Q: The target is Probable N-acetyltransferase 14, from Bacteria.

Target sequence: MLTFECISQFPRGTLADHLADAYSFSADCRTYWAQDWREYDDFFFAHPRIADRCGFVTVLDGMPVGHITWDPRSAPDLVILGHNCIRTAYKGQGLGKAQLQEAIRRIRMTGARRITVTTNALLLPAQRNYEGAGFIRQGERENTETPFAGSYIDYELML

Starting minibinder: MKDNFFEEGMSVEEYIKEIYEEFKEKGVPSEAFKELKSIANEDISEEEKVNKLDDLALKYVMSF

A model of the two together, with the target as the first chain:
């Protein structure tokens, strides 16, 4: 059974752990972003009402398998997707697609006019999920500052 | 360890203090501290203060 649960129901550290797992292929990426992921997790667990409004944890058969968050600060004009990840052991099962579709449903219910997201050219499954959900590729930007080598790919969904 | 500021019996005053410490750690603009003080001094309900405090934290502290 697949469910989408409030972030505040999970232990502090859950979001950072999902991100570290998603980058288990690269120690350089984990080192580069470790503090950013801790600060991100600290914020959402320190502010549970914001966390529960602006994201969720995806649960499969009682197991937390990933999460997604979004930034509502430019609402209602624009909502920017934040982190969107599925734990490595659970990839390839359509869970990323289901997670994204639930996030879009919730953001639409808030009255937002459009959603944007930036991903990496090396993340082909994420690109397929965004395009399959109706996001339109807006452009590609050079990425010279991070250890994850792909270009940035920008997407937009009009709601 | 502390998992949730407000739902574990934290008072509004304790929540204001925690936001103050987050502002110091993040190095937020001086305007953020003025807004925090203004909310703390408003004659409004505790629930209204919590909502404003949440919005203030979102404005200055949230990071992706």
């Amino acid at each position: 059974m697949l469910t989408f649960e409030c972030i505040s129901q999970f232990p502090r550290g859950t979001l950072a752990d999902h991100l570290a797992d998603a980058y288990s292929f690269s120690a350089d990426c984990r080192t580069y972003w470790a503090q950013d992921w801790r600060e991100y997790d600290d914020f959402f667990f320190a502010h549970p009402r914001i966390a529960d409004r602006c994201g969720f944890v995806t649960v499969l058969d009682g197991m937390p398998v990933g999460h997604i968050t979004w930034d509502p600060r430019s609402a209602p004009d624009l909502v920017i997707l934040g982190h969107n990840c599925i734990r490595t052991a659970y990839k390839g099962q359509g869970l990323g697609k289901a997670q994204l579709q639930e996030a879009i449903r919730r953001i639409r219910m808030t009255g937002a006019r459009r959603i944007t997201v930036t991903t990496n050219a090396l993340l082909l499954p994420a690109q397929r999920n965004y395009e399959g959900a109706g996001f339109i590729r807006q452009g590609e930007r050079e990425n010279t500052e991070t250890p994850f080598a792909g270009s940035y790919i920008d997407y937009e969904l009009m709601l | 360890m502390k998992d949730n500021f407000f739902e574990e019996g934290m008072s509004v005053e304790e929540y204001i203090k925690e936001i103050y410490e987050e502002f110091k750690e993040k190095g937020v603009p001086s305007e953020a501290f003025k807004e925090l003080k203004s909310i703390a001094n408003e004659d409004i309900s505790e629930e209204e203060k919590v909502n404003k405090l949440d919005d203030l934290a979102l404005k200055y502290v949230m990071s992706f």

A: All structures and binding effects here come from computation, not measurement.

Q: The first candidate is N51D, in the binder's third helix, with no reliable starting pose to show what N51 touches. Is it a predicted gain or loss?

A: Seemingly neither. The binder still has no dependable placement, and the starting design remains the template, the design on which mutations are made.

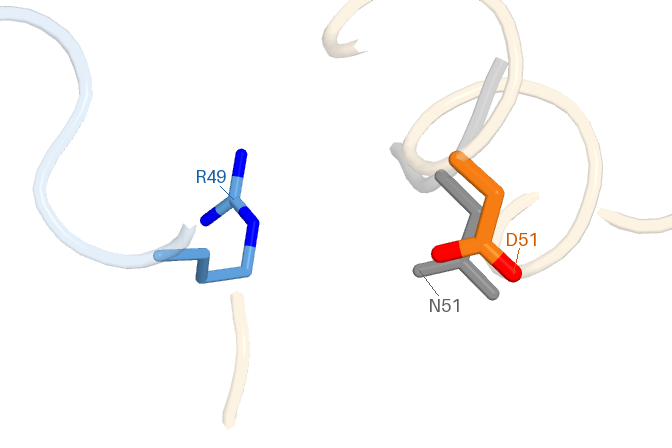
N51D near target R49, with old side chains gray, new ones orange and target residues blue. Dashes in these pictures mark polar contacts in a single prediction; the text goes by what most predictions agree on, which may be fewer bonds.

Q: E46D shortens an acid in the same helix, its contacts also unknown. What is the predicted consequence for binding?

A: Decline. With neither version convincingly docked, the cause is unclear.

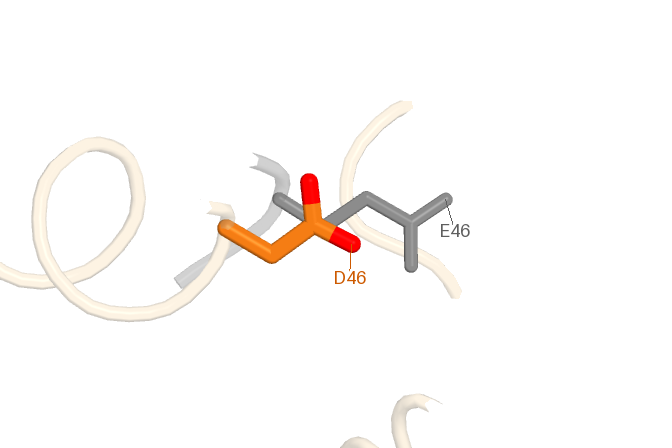
E46D, with no target residue close enough to draw.

Q: E22Y/V50S changes the first and third helices, at residues with no established partners. Would it impair recognition of the target?

A: Yes, recognition is predicted to suffer. The pose stays uncertain, and neither mutation can be singled out.

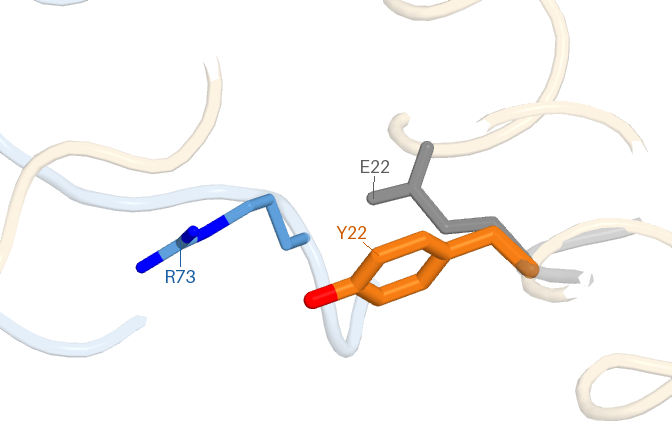
E22Y near target R73, with the old binder laid onto the new pose.

Q: What's the likely effect of D54N, which neutralizes a third-helix acid with no known contacts?

A: Likely a loss in binding. The charge may matter, but there is no trustworthy pose to confirm that.

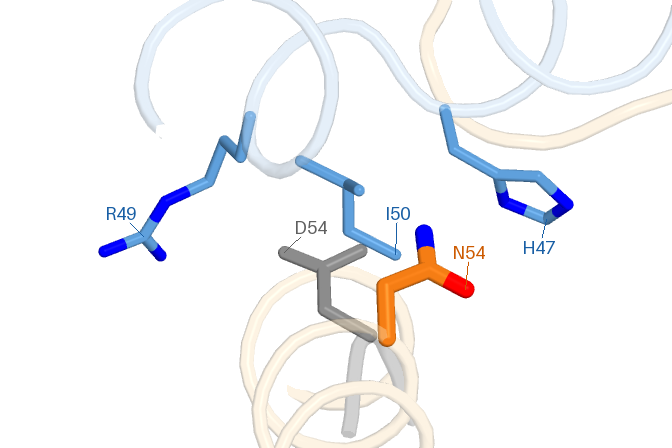
D54N near target H47, R49 and I50.

Q: A57M enlarges a small third-helix residue, again without known partners. Is that likely to hurt the interaction?

A: Yes, it likely hurts. Methionine might be too bulky here, though the placement is too doubtful to tell.

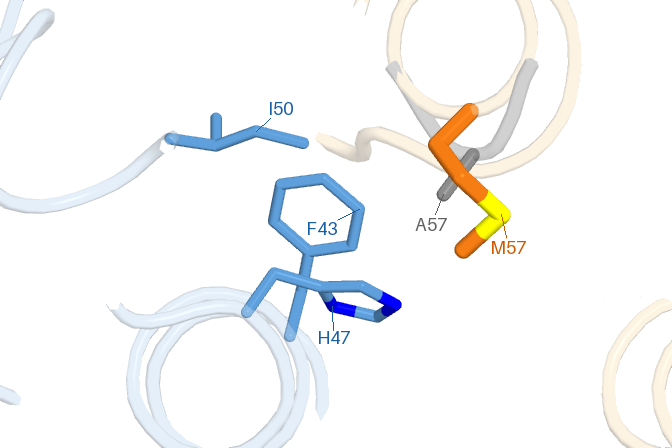
A57M near target F43, H47 and I50.

Q: E22Q/A57M pairs that methionine with a neutralized first-helix acid, neither original residue having defined contacts. Gain or loss?

A: A predicted loss against the template, still without a settled pose. E22Q does not appear to rescue A57M.

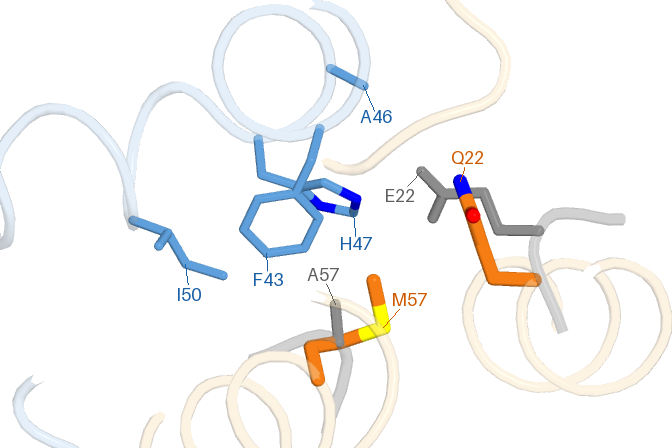
E22Q/A57M near target F43, A46, H47 and I50.

Q: E7Y/L58I alters an early loop and the third helix, where the old contacts are unknown. What is the predicted consequence?

A: Improvement, and a credible pose appears. Binder Y7 rests against target H47, P48 and R49, and hydrogen-bonds to the backbone of that arginine. Binder I58 nestles against target I50, P72 and R73. The ring and the branched hydrocarbon plausibly anchor separate patches, though their contributions cannot be separated. This becomes the template.

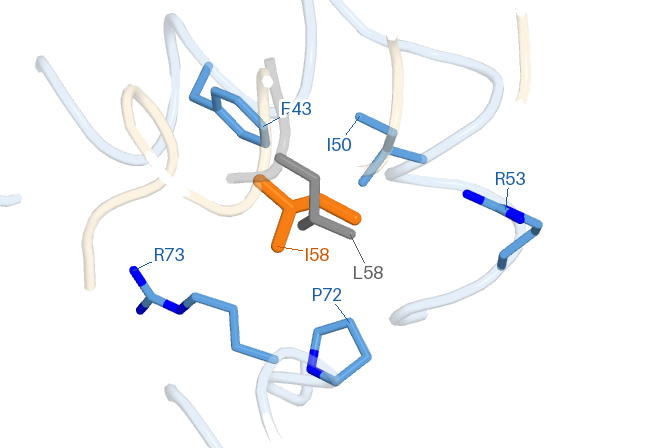
L58I near target F43, I50, R53, P72 and R73.

Q: Y7S/I58T puts small polar residues at those same contact points. Would it impair recognition?

A: Yes, severely, by prediction, and the binder no longer docks convincingly. Removing so much nonpolar surface probably undoes the anchoring, although either mutation could be mainly responsible.

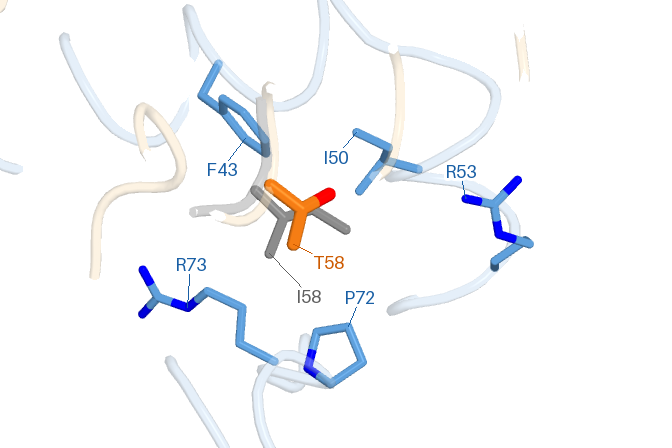
I58T near target F43, I50, R53, P72 and R73.

Q: What's the likely effect of F23L, at a first-helix residue with no lasting target contact?

A: Likely a gain in binding. L23 has no lasting contact either, and binder F64 loses its packing against target H83, so the contacts don't explain it. Leucine may suit the binder's own fold better. F23L joins the template.

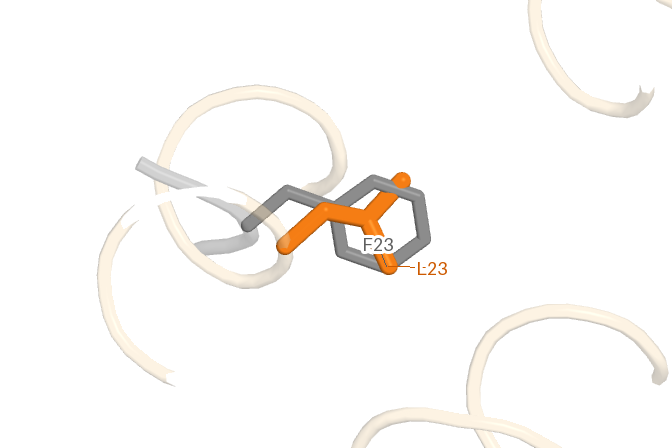
F23L, with no target residue close enough to draw.

Q: In this template, binder N51 hydrogen-bonds to target R49. Is N51D likely to hurt the interaction now?

A: No, it probably stays the same. D51 forms a salt bridge with that arginine, but the extra cost of stripping water from a charge may cancel the benefit. N51 stays.

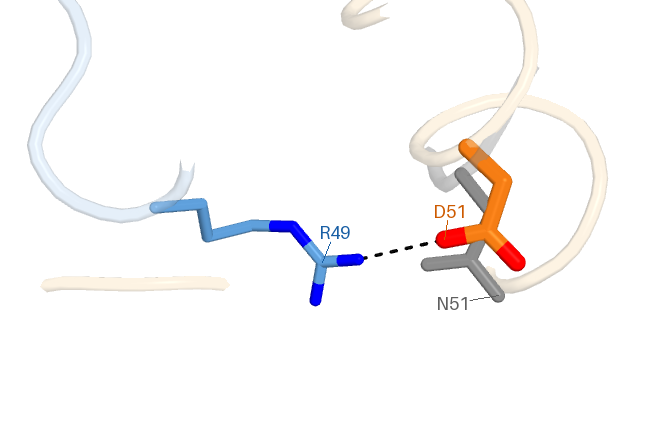
N51D beside target R49.

Q: Y7W enlarges the loop aromatic, which currently lies against target P48 and R49. Gain or loss?

A: A wash, in the prediction. W7 keeps the contact with target R49 but not P48. Either ring seems able to cover the arginine, and the template keeps tyrosine.

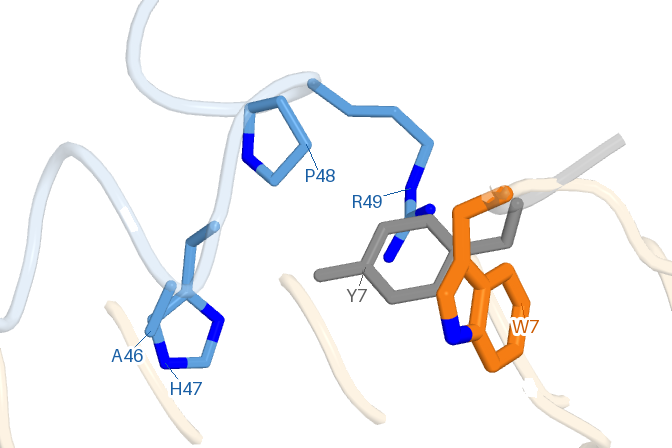
Y7W near target A46, H47, P48 and R49.

Q: K17E reverses a first-helix charge that makes no persistent contact with the target. What is the predicted consequence?

A: Essentially none. E17 doesn't engage the target either, which probably explains the tolerance. It is not kept.

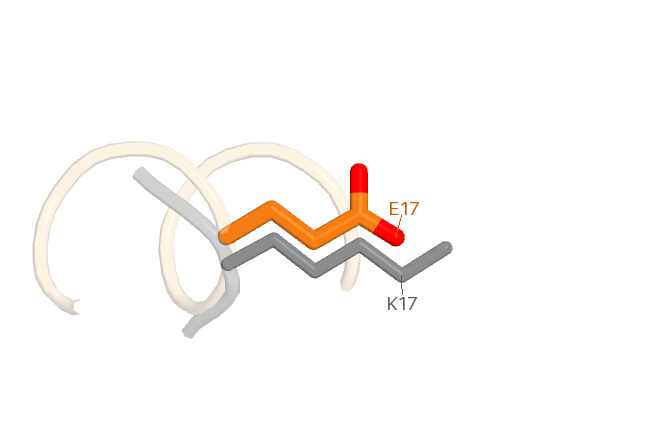
K17E, with no target residue close enough to draw.

Q: V50I/D54E enlarges two third-helix residues. Binder V50 leans on target R49, while binder D54 forms a salt bridge with that arginine and touches target I50. Would this impair recognition?

A: Yes, the prediction is poorer. Binder E54 keeps the old contacts, packs against target R49 and adds a salt bridge to target R53, but the new isoleucine only grazes target R49. Larger side chains may disturb a close fit, though neither mutation is isolated. The template stands.

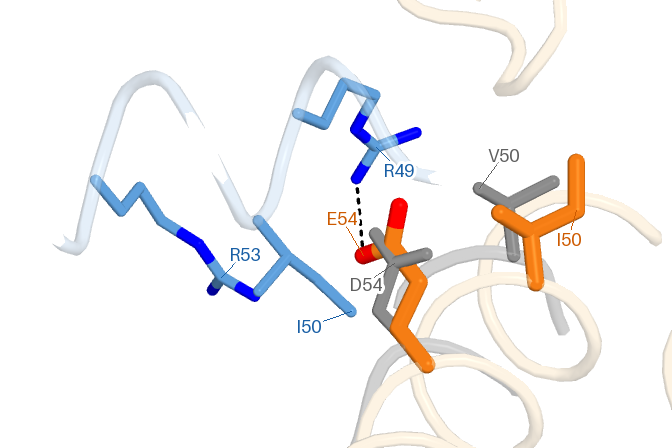
V50I/D54E near target R49, I50 and R53.

Q: What's the likely effect of N51D/K59M? Binder N51 has its hydrogen bond to target R49, and binder K59, in the same helix, just brushes target R73.

A: Likely no real change. D51 again pairs with target R49, and M59 remains marginal to target R73, so it probably adds little. Neither is carried forward.

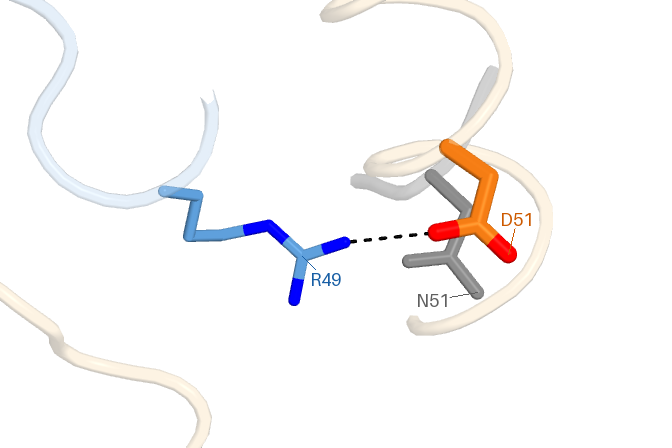
N51D beside target R49.

Q: I58E puts an acid where the binder's isoleucine meets target I50, P72 and R73. Is that likely to hurt?

A: Yes, it likely does. E58 still touches target I50 and R73 and gains a salt bridge to target R53, but loses P72. Binder M62 also trades its packing on target F44 for R73. The ion pair apparently cannot repay the lost hydrophobic fit, so I58 stays.

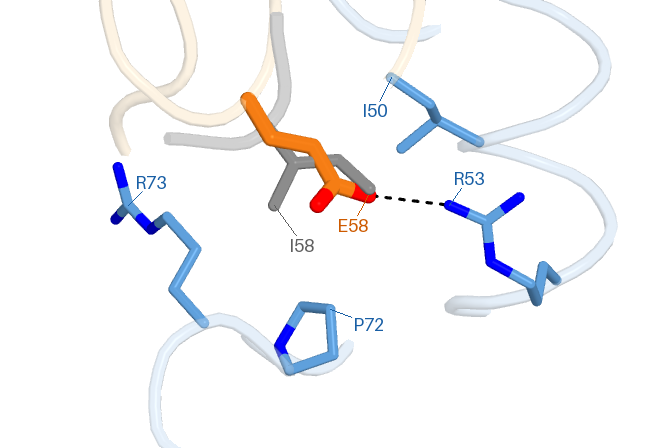
I58E near target I50, R53, P72 and R73.

Q: E18L replaces a first-helix acid that only skims target A46. Gain or loss?

A: A predicted gain. L18 lightly touches target A46 and H47, too little to explain the result alone. Removing a charge at the interface's rim, or steadying the helix, may contribute. E18L enters the template.

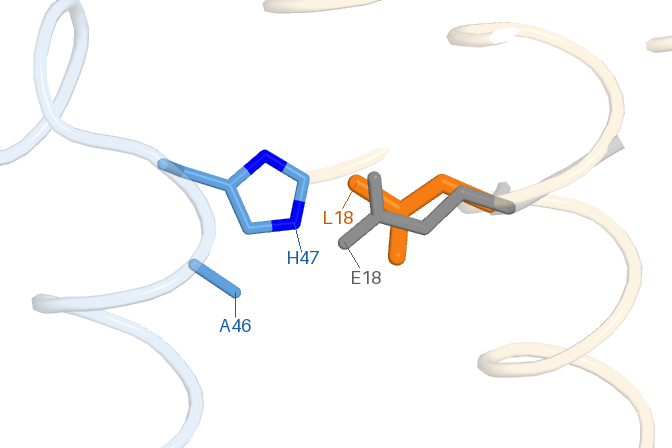
E18L near target A46 and H47.

Q: E8G removes the side chain next to binder Y7, at a loop position with no stable target contact. What is the predicted consequence?

A: None to speak of. G8 also stays unengaged, suggesting this side chain matters little. The template is unchanged.

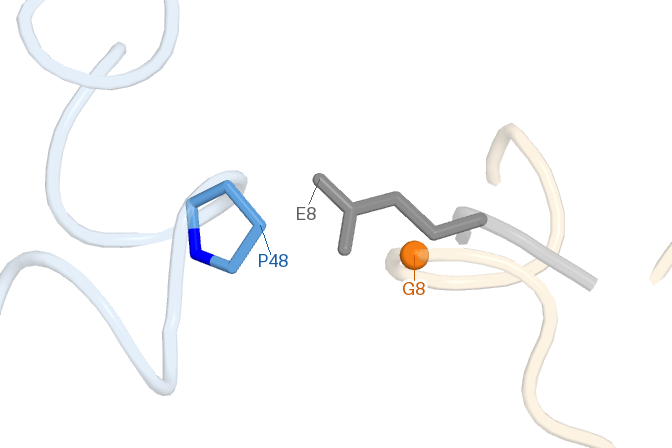
E8G near target P48.

Q: Which design comes out best overall?

A: The one carrying E7Y/E18L/F23L/L58I. It is predicted to bind far better than the start, with a confidently modelled interface.

Final sequence: MKDNFFYEGMSVEEYIKLIYEELKEKGVPSEAFKELKSIANEDISEEEKVNKLDDLAIKYVMSF

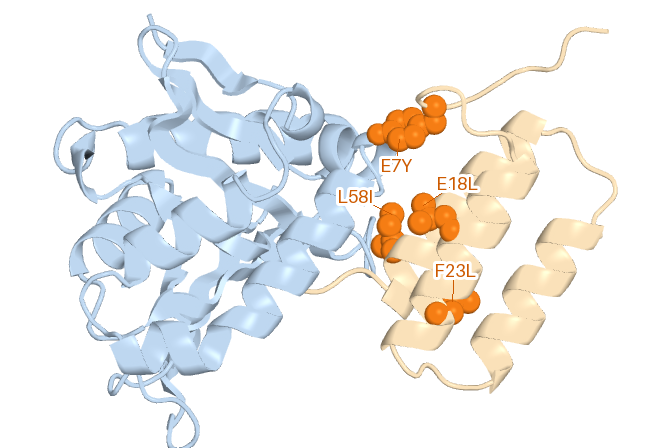
The final complex, with the target pale blue, the binder pale orange and side chains that differ from the start as orange spheres.

Q: What does this target want from a binder?

A: The predictions favor a hydrophobic core of contacts with polar interactions alongside. Binder A57 and V61 sit against target F43, and binder I58 covers target I50, P72 and R73. Binder M62 reaches target F43, F44, C54 and P72, with a backbone hydrogen bond to R73. Binder F64 lies among target Y40, F44, W70, D71 and G82. Of these binder residues, V61, M62 and F64 are never varied, so their importance is inferred from the structure.

Target R49 is surrounded by an aromatic at binder position 7, a compact V50, a hydrogen-bonding or acidic residue at 51, and the short acid D54. Binder Y15 and E22 hydrogen-bond to target H47, and binder K26 forms a salt bridge with target E39. Leucine is favored at binder positions 18 and 23, despite little or no direct contact.

The predictions argue against an acid at binder position 58, small polar residues at 7 and 58 together, and enlarging 50 and 54 together. More tentatively, since the poses are unreliable, they disfavor E46D, D54N and A57M. Adding a salt bridge to target R49 or R53 brings no predicted gain in any candidate, so it is a poor reason to give up close nonpolar packing.